# Fitting a nanobody to a Streptomyces endonuclease domain

How can one binder suit a surface where prolines, aliphatic side chains and aromatic rings lie beside charged groups and exposed backbone? It must cover the nonpolar patches without stranding polar atoms that would otherwise bond to water. The target posing this problem is a PD(D/E)XK endonuclease domain-containing protein from Streptomyces, and the binder is a nanobody.

Target sequence: MEKKLSPKARGELTEAIVLAKLIEYGYSVSMPFGDNRRYDMIVDDGRQLHRVQVKTARDGRNAGTIEFNTVSVHPISGRKTRYDGQIEAFVAYHPGNHAFYWAPAAVCTGNVFRLRTAPAKNNQVYGTWLAEPYLLRPVT

Starting nanobody: EVQLVESGGGVVQPGGSLRLSCVASRISIRLKEMAWYRQTPGNQRDWLATIIPDDNTAYADSVKGRFTVSRDNAKNTVYLQMNSLRPEDTALYYCRDDGGGYWGQGTLVTVSS

Modelled complex:
């Protein structure tokens, strides 16, 4: 499907893809009734219930980086609203890499969470985080 | 001011082990992405290992299987267990709060026969 999806349709597609991966990885997932909640799903790893917001990740400005928003943006006013106290984690899917990330909300302190997909050999990693530890992992 | 203080470096024979510690003050490591790096003279600092709040880890290929990063949030301390040490592991080892950009002063590890 090469057609550009609306933001809503893209979000729905990403949620479906993430749901399938979470089930594949052994998580139990509950979907809230309605669609005005600050989380998209409840993810149960057998130990805790996590309120999860699903995001579509995009290529970052620099090569080898990806990023996703950690705020919601009001479609008319452009107001950015954080998820503090409303979710435990973001689950992000990057379509280009076919990769899934679990980012605890507490480490996402800005409006955008930026990952680098290659190890850095210098200290020029300002504003980005190594991607590997954030990869979604099978339930343990 | 935020401070990271590394310790546990020293001289060890090839095949030996060392455990490095990084004690943080004026910040809590609990919600931080913490990492270890090393540097040889004339070179940039090389990333070795990272640990994040869920205790997920990642390692550089050069140390995978030999080094283990861990932490103790109650002691506000990050550790690097280094096993099967080789002469090429000789370097100044740094702890870093990758998010805040804070570096420790480094602890020297020398591996020689």
């Amino acid at each position: 499907m090469e057609k550009k999806l609306s933001p809503k349709a893209r979000g729905e597609l990403t949620e479906a893809i993430v749901l399938a991966k979470l089930i594949e990885y052994g998580y139990s997932v509950s979907m809230p009734f309605g669609d005005n909640r600050r989380y998209d799903m409840i993810v149960d790893d057998g130990r805790q219930l996590h309120r999860v917001q699903v995001k579509t990740a995009r290529d970052g400005r620099n090569a080898g980086t990806i990023e996703f928003n950690t705020v919601s943006v009001h479609p008319i006013s452009g107001r950015k609203t954080r998820y503090d106290g409303q979710i435990e984690a973001f689950v992000a899917y990057h379509p280009g890499n076919h990769a899934f990330y679990w980012a605890p909300a507490a480490v996402c302190t800005g409006n955008v969470f930026r990952l680098r997909t290659a190890p850095a050999k210098n200290n020029q990693v300002y504003g980005t985080w190594l991607a590997e530890p954030y990869l979604l992992r099978p339930v343990t | 001011e935020v401070q990271l203080v590394e310790s546990g470096g020293g001289v060890v024979q090839p095949g030996g082990s060392l455990r490095l510690s990084c004690v943080a003050s004026r910040i809590s490591i609990r919600l931080k992405e913490m990492a270890w790096y090393r540097q040889t003279p004339g070179n940039q600092r090389d990333w070795l290992a990272t640990i994040i709040p869920d205790d997920n880890t990642a390692y550089a290929d050069s140390v995978k299987g030999r080094f283990t990063v861990s932490r103790d949030n109650a002691k506000n301390t990050v550790y690097l267990q280094m096993n099967s040490l080789r002469p090429e592991d000789t370097a100044l080892y740094y702890c870093r709060d990758d998010g805040g950009g804070y570096w420790g002063q480094g602890t020297l590890v020398t591996v020689s026969s």

All structures and outcomes here are computed predictions, not experimental results. Residues are numbered sequentially along each chain, with no antibody numbering scheme. Each candidate makes substitutions in the incumbent, the best design so far, and is compared with it.

## E33L + P53G

Problem: The binder's Glu33, in CDR1, touches target Trp129 and hydrogen-bonds to Tyr134 and the Leu130 backbone. Its Pro53, in CDR2, meets target Val107. What does E33L + P53G do to predicted affinity?

Solution: It lowers it, and the starting design stays. No reliable binding arrangement emerges. Leucine cannot make glutamate's hydrogen bonds, and glycine offers Val107 no side chain; either loss could be responsible.

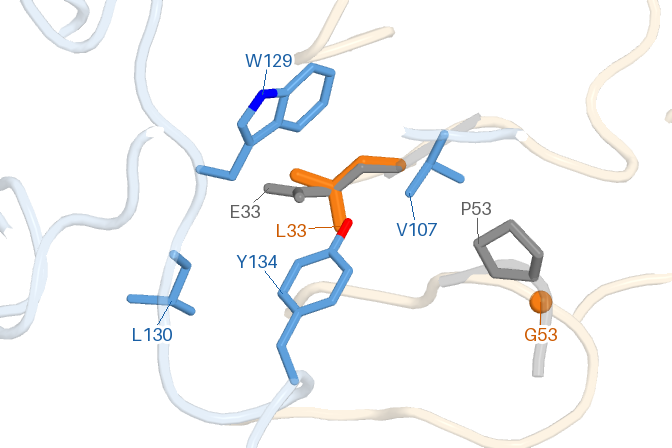
E33L + P53G laid onto the starting pose near target Val107, Trp129, Leu130 and Tyr134, with old side chains gray, new ones orange and target residues blue. Here and below, any dashes link polar atoms that lie close in one sampled model; the discussion ignores those that don't recur across predictions.

## D54T + G99M

Problem: The binder's Asp54, in CDR2, grazes target Trp102 and Pro104, while Gly99, in CDR3, just brushes target Trp129. Would D54T + G99M be expected to bind more weakly or more strongly?

Solution: More strongly, and it becomes the incumbent. Thr54 rests against Pro104 and Met99 against Trp129. Both plausibly add nonpolar contact, though their contributions cannot be separated.

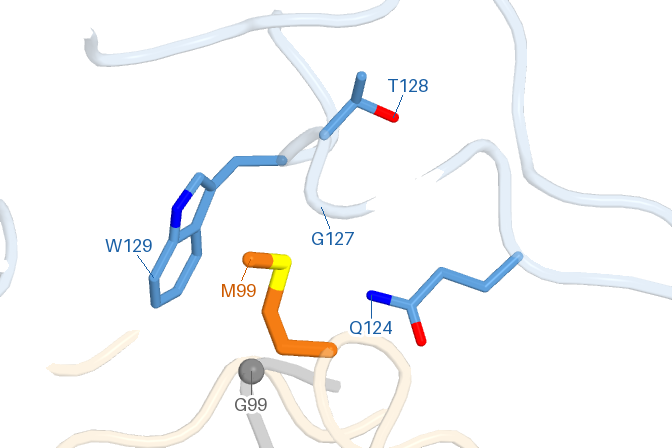
G99M beside target Gln124, Gly127, Thr128 and Trp129.

## M99I

Problem: The binder's Met99 lies against target Trp129. Is M99I predicted to let the binder engage the target more strongly?

Solution: No, less strongly, so methionine stays. Isoleucine still reaches Trp129, so the contacts alone do not explain the drop. Its branched shape may fit less well than a longer, flexible chain.

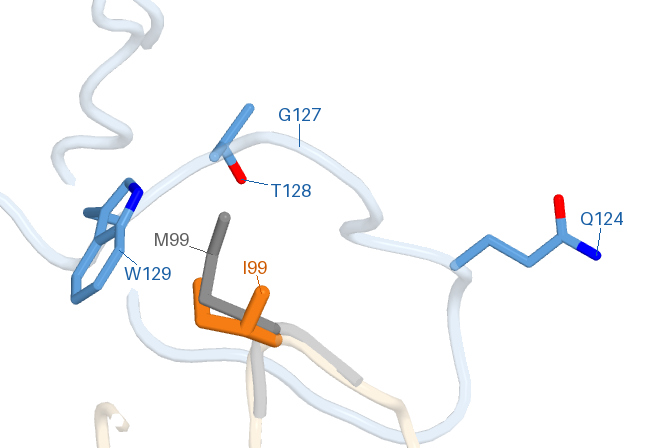
M99I beside target Gln124, Gly127, Thr128 and Trp129.

## L31W + T50S

Problem: In the incumbent, CDR1 Leu31 skims target Ala106, Val107 and Trp129, and CDR2 Thr50 contacts target Leu130. Is L31W + T50S predicted to be favourable or unfavourable for binding?

Solution: Strongly unfavourable, with no dependable complex, and both are dropped. Tryptophan may be too bulky here, or serine may miss threonine's methyl group against Leu130.

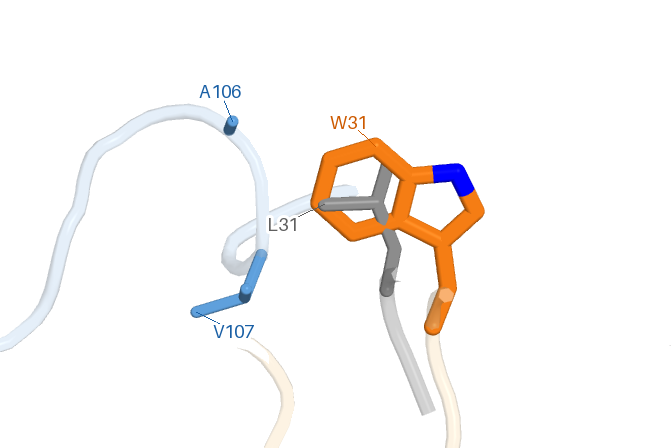
L31W beside target Ala106 and Val107.

## K32Y

Problem: The binder's Lys32, in CDR1, has no persistent contact with the target. What would you expect K32Y to do to binding strength, if anything?

Solution: It is predicted to weaken it greatly, so lysine stays. The model finds no convincing placement, which the contacts do not explain. An aromatic ring might disturb the loop that presents neighbouring Glu33.

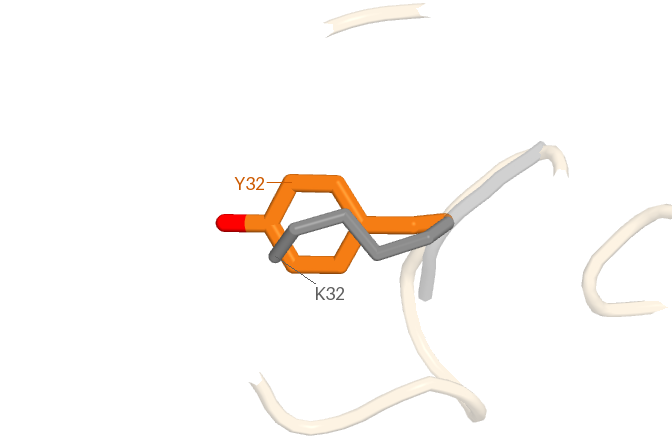
K32Y laid onto the incumbent's pose, with no target residue near enough to draw.

## I52T + A58I

Problem: In the binder's CDR2, Ile52 sits against target Pro133 and Tyr134, and Ala58 against target Glu132 and Pro133, all in one helix. What does I52T + A58I do to predicted affinity?

Solution: It lowers it sharply, leaving the docking uncertain, and the incumbent stands. Threonine may cover the two rings poorly, while isoleucine may crowd a space that suits alanine.

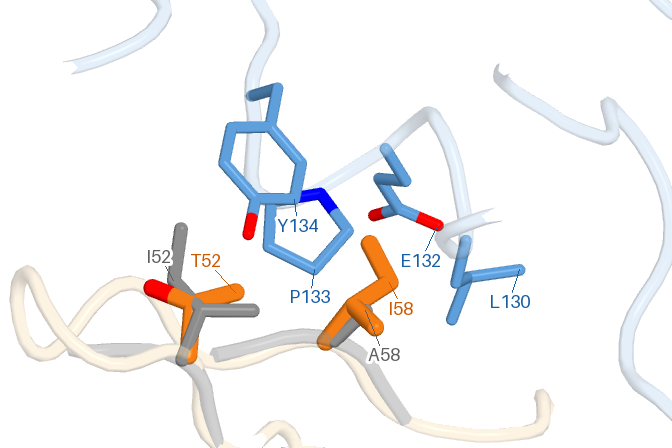
I52T + A58I laid onto the incumbent's pose near target Leu130, Glu132, Pro133 and Tyr134.

## D98L

Problem: The binder's Asp98, in CDR3, forms a salt bridge with target Arg116. Would D98L be expected to bind more weakly or more strongly?

Solution: Far more weakly, so aspartate stays. No trustworthy pose appears. Leucine is similar in size but uncharged, so the likely cost is the lost pairing with the arginine.

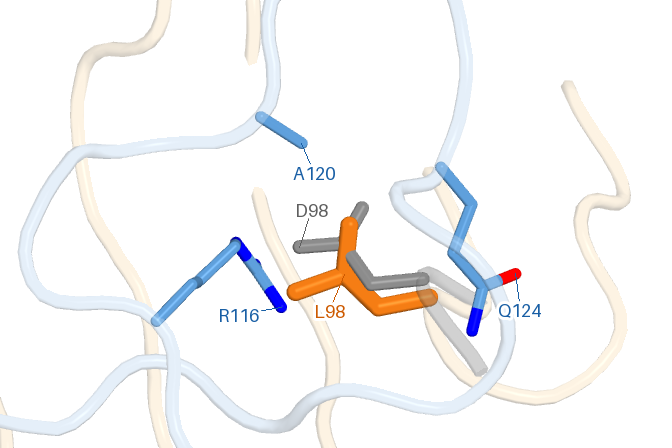
D98L laid onto the incumbent's pose near target Arg116, Ala120 and Gln124.

## T50Y + M99I

Problem: The binder's Thr50 touches target Leu130, and its Met99 touches target Trp129. Is T50Y + M99I predicted to let the binder engage more strongly?

Solution: No, much less strongly, and neither is kept. The complex becomes ill-defined. M99I alone cost less and still docked, which suggests that tyrosine adds trouble, perhaps by crowding Leu130.

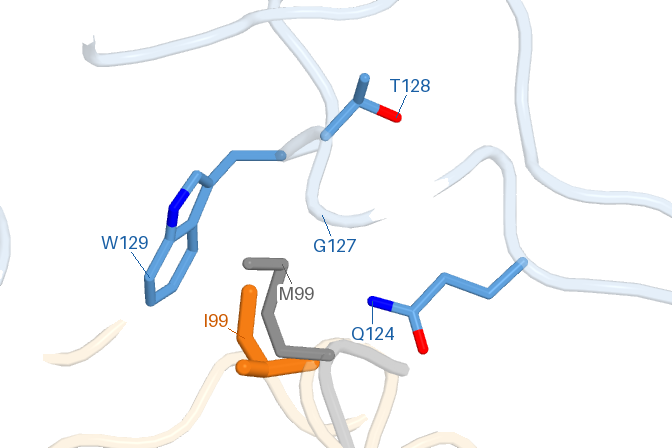
M99I beside target Gln124, Gly127, Thr128 and Trp129.

## N56I

Problem: The binder's Asn56, in CDR2, lies against target Pro133 and Arg137 and hydrogen-bonds to the Pro133 backbone. Is N56I predicted to be favourable or unfavourable?

Solution: Very unfavourable, with no settled binding mode, so asparagine stays. Isoleucine's side chain cannot donate a hydrogen bond, and extra nonpolar surface apparently does not compensate.

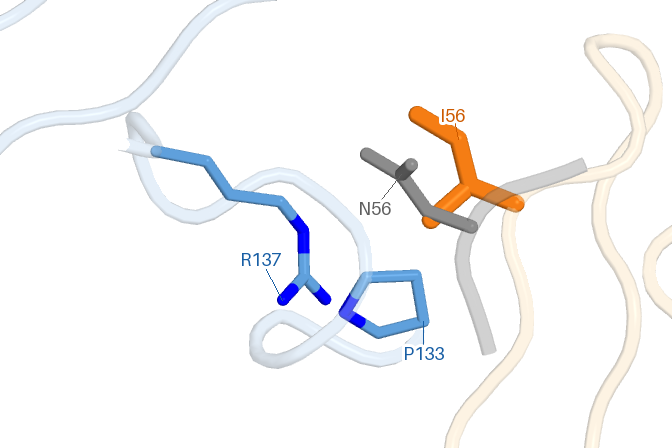
N56I beside target Pro133 and Arg137.

## A58I + G100L

Problem: The binder's Ala58 meets target Glu132 and Pro133, while Gly100, in CDR3, makes no lasting target contact. What would you expect A58I + G100L to do to binding strength?

Solution: The prediction is a large weakening, without a credible pose, and the incumbent holds. Both candidates carrying A58I fare badly, consistent with crowding, but neither isolates it. Losing glycine's flexibility could also strain CDR3.

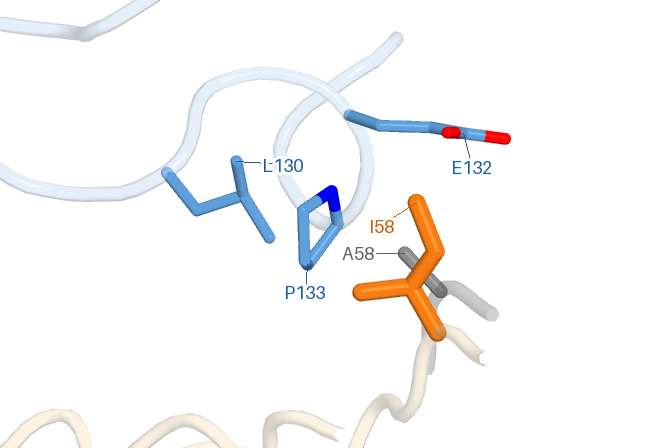
A58I beside target Leu130, Glu132 and Pro133.

## N56T

Problem: The binder's Asn56 hydrogen-bonds to the backbone of target Pro133 and touches Arg137. What does N56T do to predicted affinity?

Solution: It lowers it steeply, and asparagine again stays. The binder cannot be placed reliably. Threonine is polar but shorter and, like isoleucine, branches near the backbone, so the amide's reach and geometry probably matter.

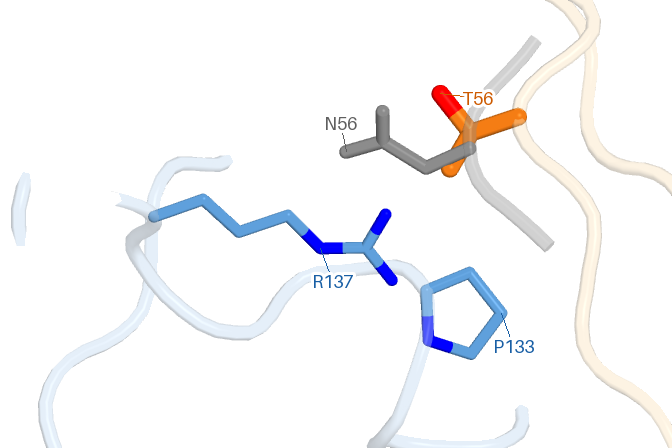
N56T beside target Pro133 and Arg137.

## I52E + T57L

Problem: The binder's Ile52 covers target Pro133 and Tyr134, and CDR2 Thr57 makes a backbone hydrogen bond to target Arg137. Would I52E + T57L be expected to bind more weakly or more strongly?

Solution: Much more weakly, with no clear docking, and both are discarded. Glutamate would press a charge against largely nonpolar rings, a plausible cost. Leucine could in principle retain the backbone bond, but its effect is not isolated.

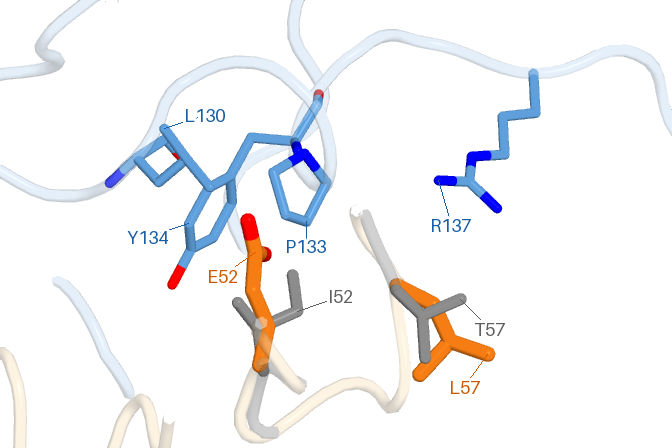
I52E + T57L laid onto the incumbent's pose near target Leu130, Pro133, Tyr134 and Arg137.

## T50M + N56E

Problem: The binder's Thr50 meets target Leu130, and its Asn56 bonds to the target's Pro133 backbone beside Arg137. Is T50M + N56E predicted to strengthen engagement?

Solution: No, it weakens it greatly, and the incumbent remains. No dependable arrangement is found. Glutamate might attract Arg137, but it cannot donate a hydrogen bond to a backbone carbonyl. Methionine may also fit poorly.

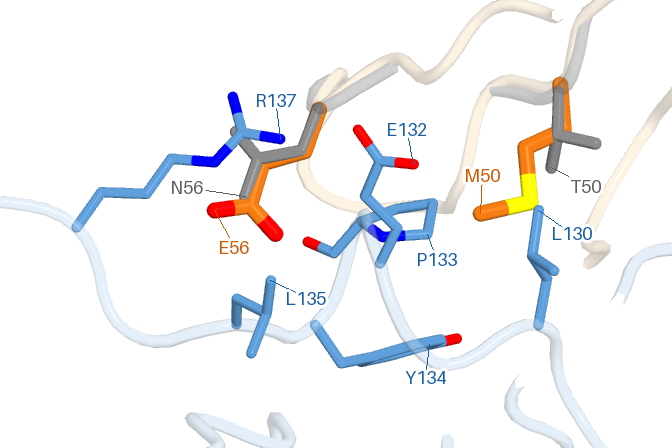
T50M + N56E laid onto the incumbent's pose near target Leu130, Pro133 and Arg137.

## T57S + M99Q

Problem: The binder's Thr57 has a backbone hydrogen bond to target Arg137, and its Met99 leans on target Trp129. Is T57S + M99Q predicted to be favourable or unfavourable?

Solution: Favourable, and this candidate becomes the incumbent. Ser57 keeps the bond to Arg137. Gln99, unbranched near its backbone like methionine, still touches Trp129 and adds a hydrogen bond to the target's Thr128 backbone. That bond may explain the gain, though serine could contribute.

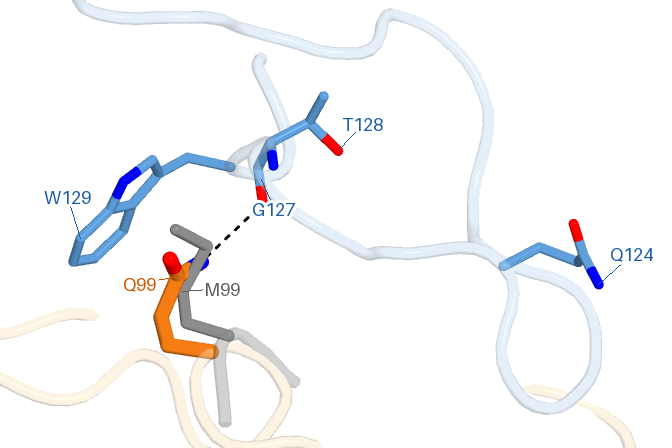
M99Q beside target Gln124, Gly127, Thr128 and Trp129.

## P53V

Problem: The binder's Pro53 rests on target Val107. What would you expect P53V to do to binding strength?

Solution: It is predicted to strengthen it greatly, and valine is carried forward. Val53 reaches both Pro104 and Val107 of the target. Elsewhere, binder Leu31 settles against target Ala106 and Val107, and framework Tyr37 meets target Asn123, while binder Arg45 loses a backbone hydrogen bond to target Asn122. Valine probably covers the nonpolar patch better, and removing proline's ring may let the binder reseat.

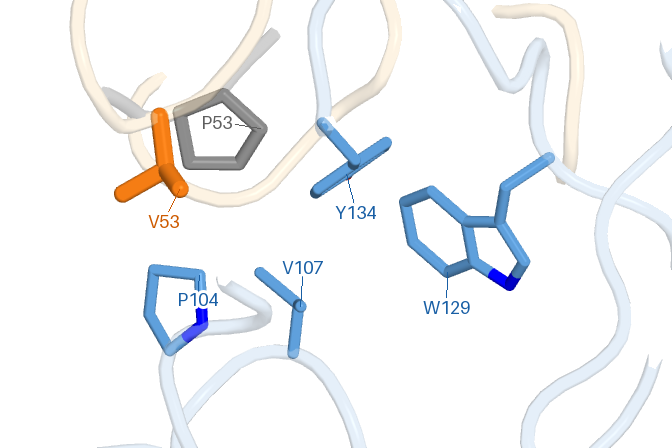
P53V beside target Pro104, Val107, Trp129 and Tyr134.

## E33Y

Problem: In the incumbent, Glu33 forms a salt bridge with target Arg116, touches Trp129 and hydrogen-bonds to the Leu130 backbone. What does E33Y do to predicted affinity?

Solution: It lowers it drastically, so glutamate stays. The model gives no secure pose. Tyrosine, like the leucine tried earlier, lacks the carboxylate that seems to suit this spot, and its ring needs more room.

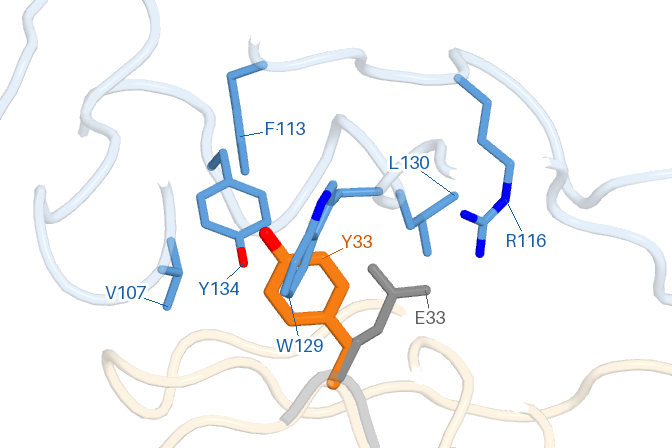
E33Y laid onto the incumbent's pose near target Arg116, Trp129, Leu130 and Tyr134.

## T54R

Problem: The binder's Thr54 sits against target Pro104. Would T54R be expected to bind more weakly or more strongly?

Solution: Far more weakly, so threonine stays. Arg54 only grazes target His50 and Pro104. Binder Tyr37 loses contact with target Asn123, Arg45 loses its backbone hydrogen bond to that residue, and binder Asn56 loses a hydrogen bond to target Arg137. The long, charged side chain may shift the whole binder.

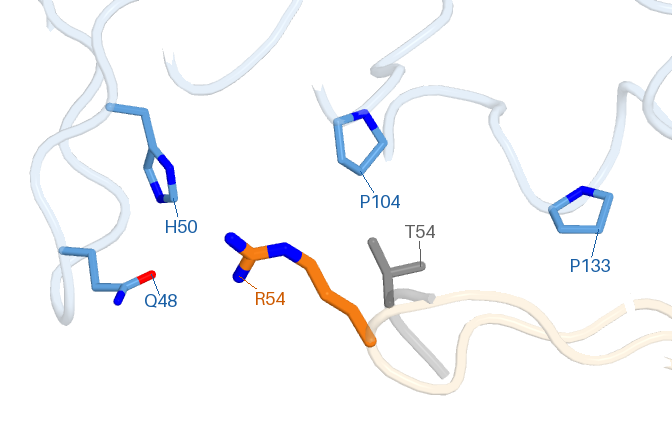
T54R beside target Gln48, His50, Pro104 and Pro133.

## V53E + T54S

Problem: The binder's Val53 covers target Pro104 and Val107, and its Thr54 also touches Pro104. Is V53E + T54S predicted to let the binder engage more strongly?

Solution: No, far less strongly, and the incumbent is retained. No convincing complex forms in the model. Glutamate brings charge to a nonpolar patch and serine removes a methyl group beside it; either or both could be costly.

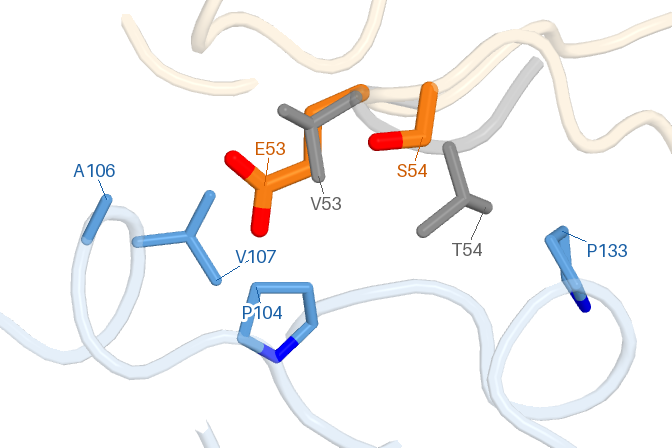
V53E + T54S laid onto the incumbent's pose near target Pro104, Ala106, Val107 and Pro133.

## P53V + D54T + T57S + G99Q

These substitutions make up the best design overall, which has a confidently modelled interface and is predicted to bind far better than the start.

Final nanobody: EVQLVESGGGVVQPGGSLRLSCVASRISIRLKEMAWYRQTPGNQRDWLATIIVTDNSAYADSVKGRFTVSRDNAKNTVYLQMNSLRPEDTALYYCRDDQGGYWGQGTLVTVSS

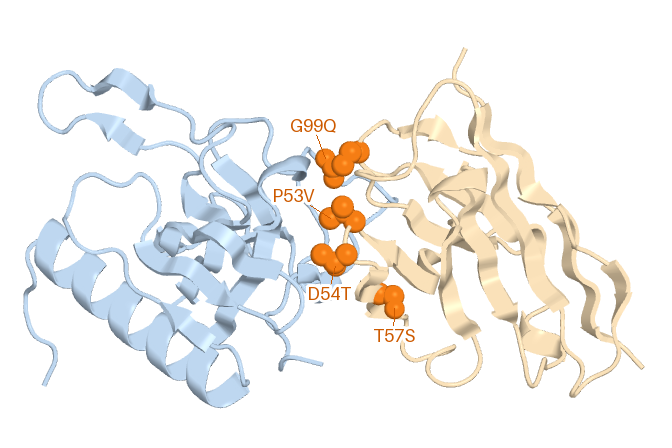
The final complex, with the target pale blue, the binder pale orange and side chains that differ from the start as orange spheres.

## What this target wants from a binder

The predictions favour compact, nonpolar contact over target Pro104, Ala106 and Val107, supplied by binder Val53, Leu31 and the partly polar Thr54. Valine at 53 is the clearest individual gain. Binder Ile52 and the small Ala58 fit the helix around target Pro133, and Thr50 meets target Leu130, though these positions were changed only in combinations.

The favoured polar groups are specific: acidic binder residues at 33 and 98 for target Arg116, asparagine at 56 for the Pro133 backbone and Arg137, and a backbone bond from position 57 to Arg137. At 99, a long, flexible side chain suits target Trp129, with glutamine also reaching the Thr128 backbone. The binder's framework completes the modelled interface, with Trp47 on target Pro119 and Leu130, and Tyr37, Arg45 and Trp103 at target Asn123.

The predictions argue against replacing those acids or Asn56, and against tyrosine at 32, arginine at 54 and isoleucine at 99. More tentatively, they discourage charge at 52 or 53 and added bulk at 31, 50 or 58.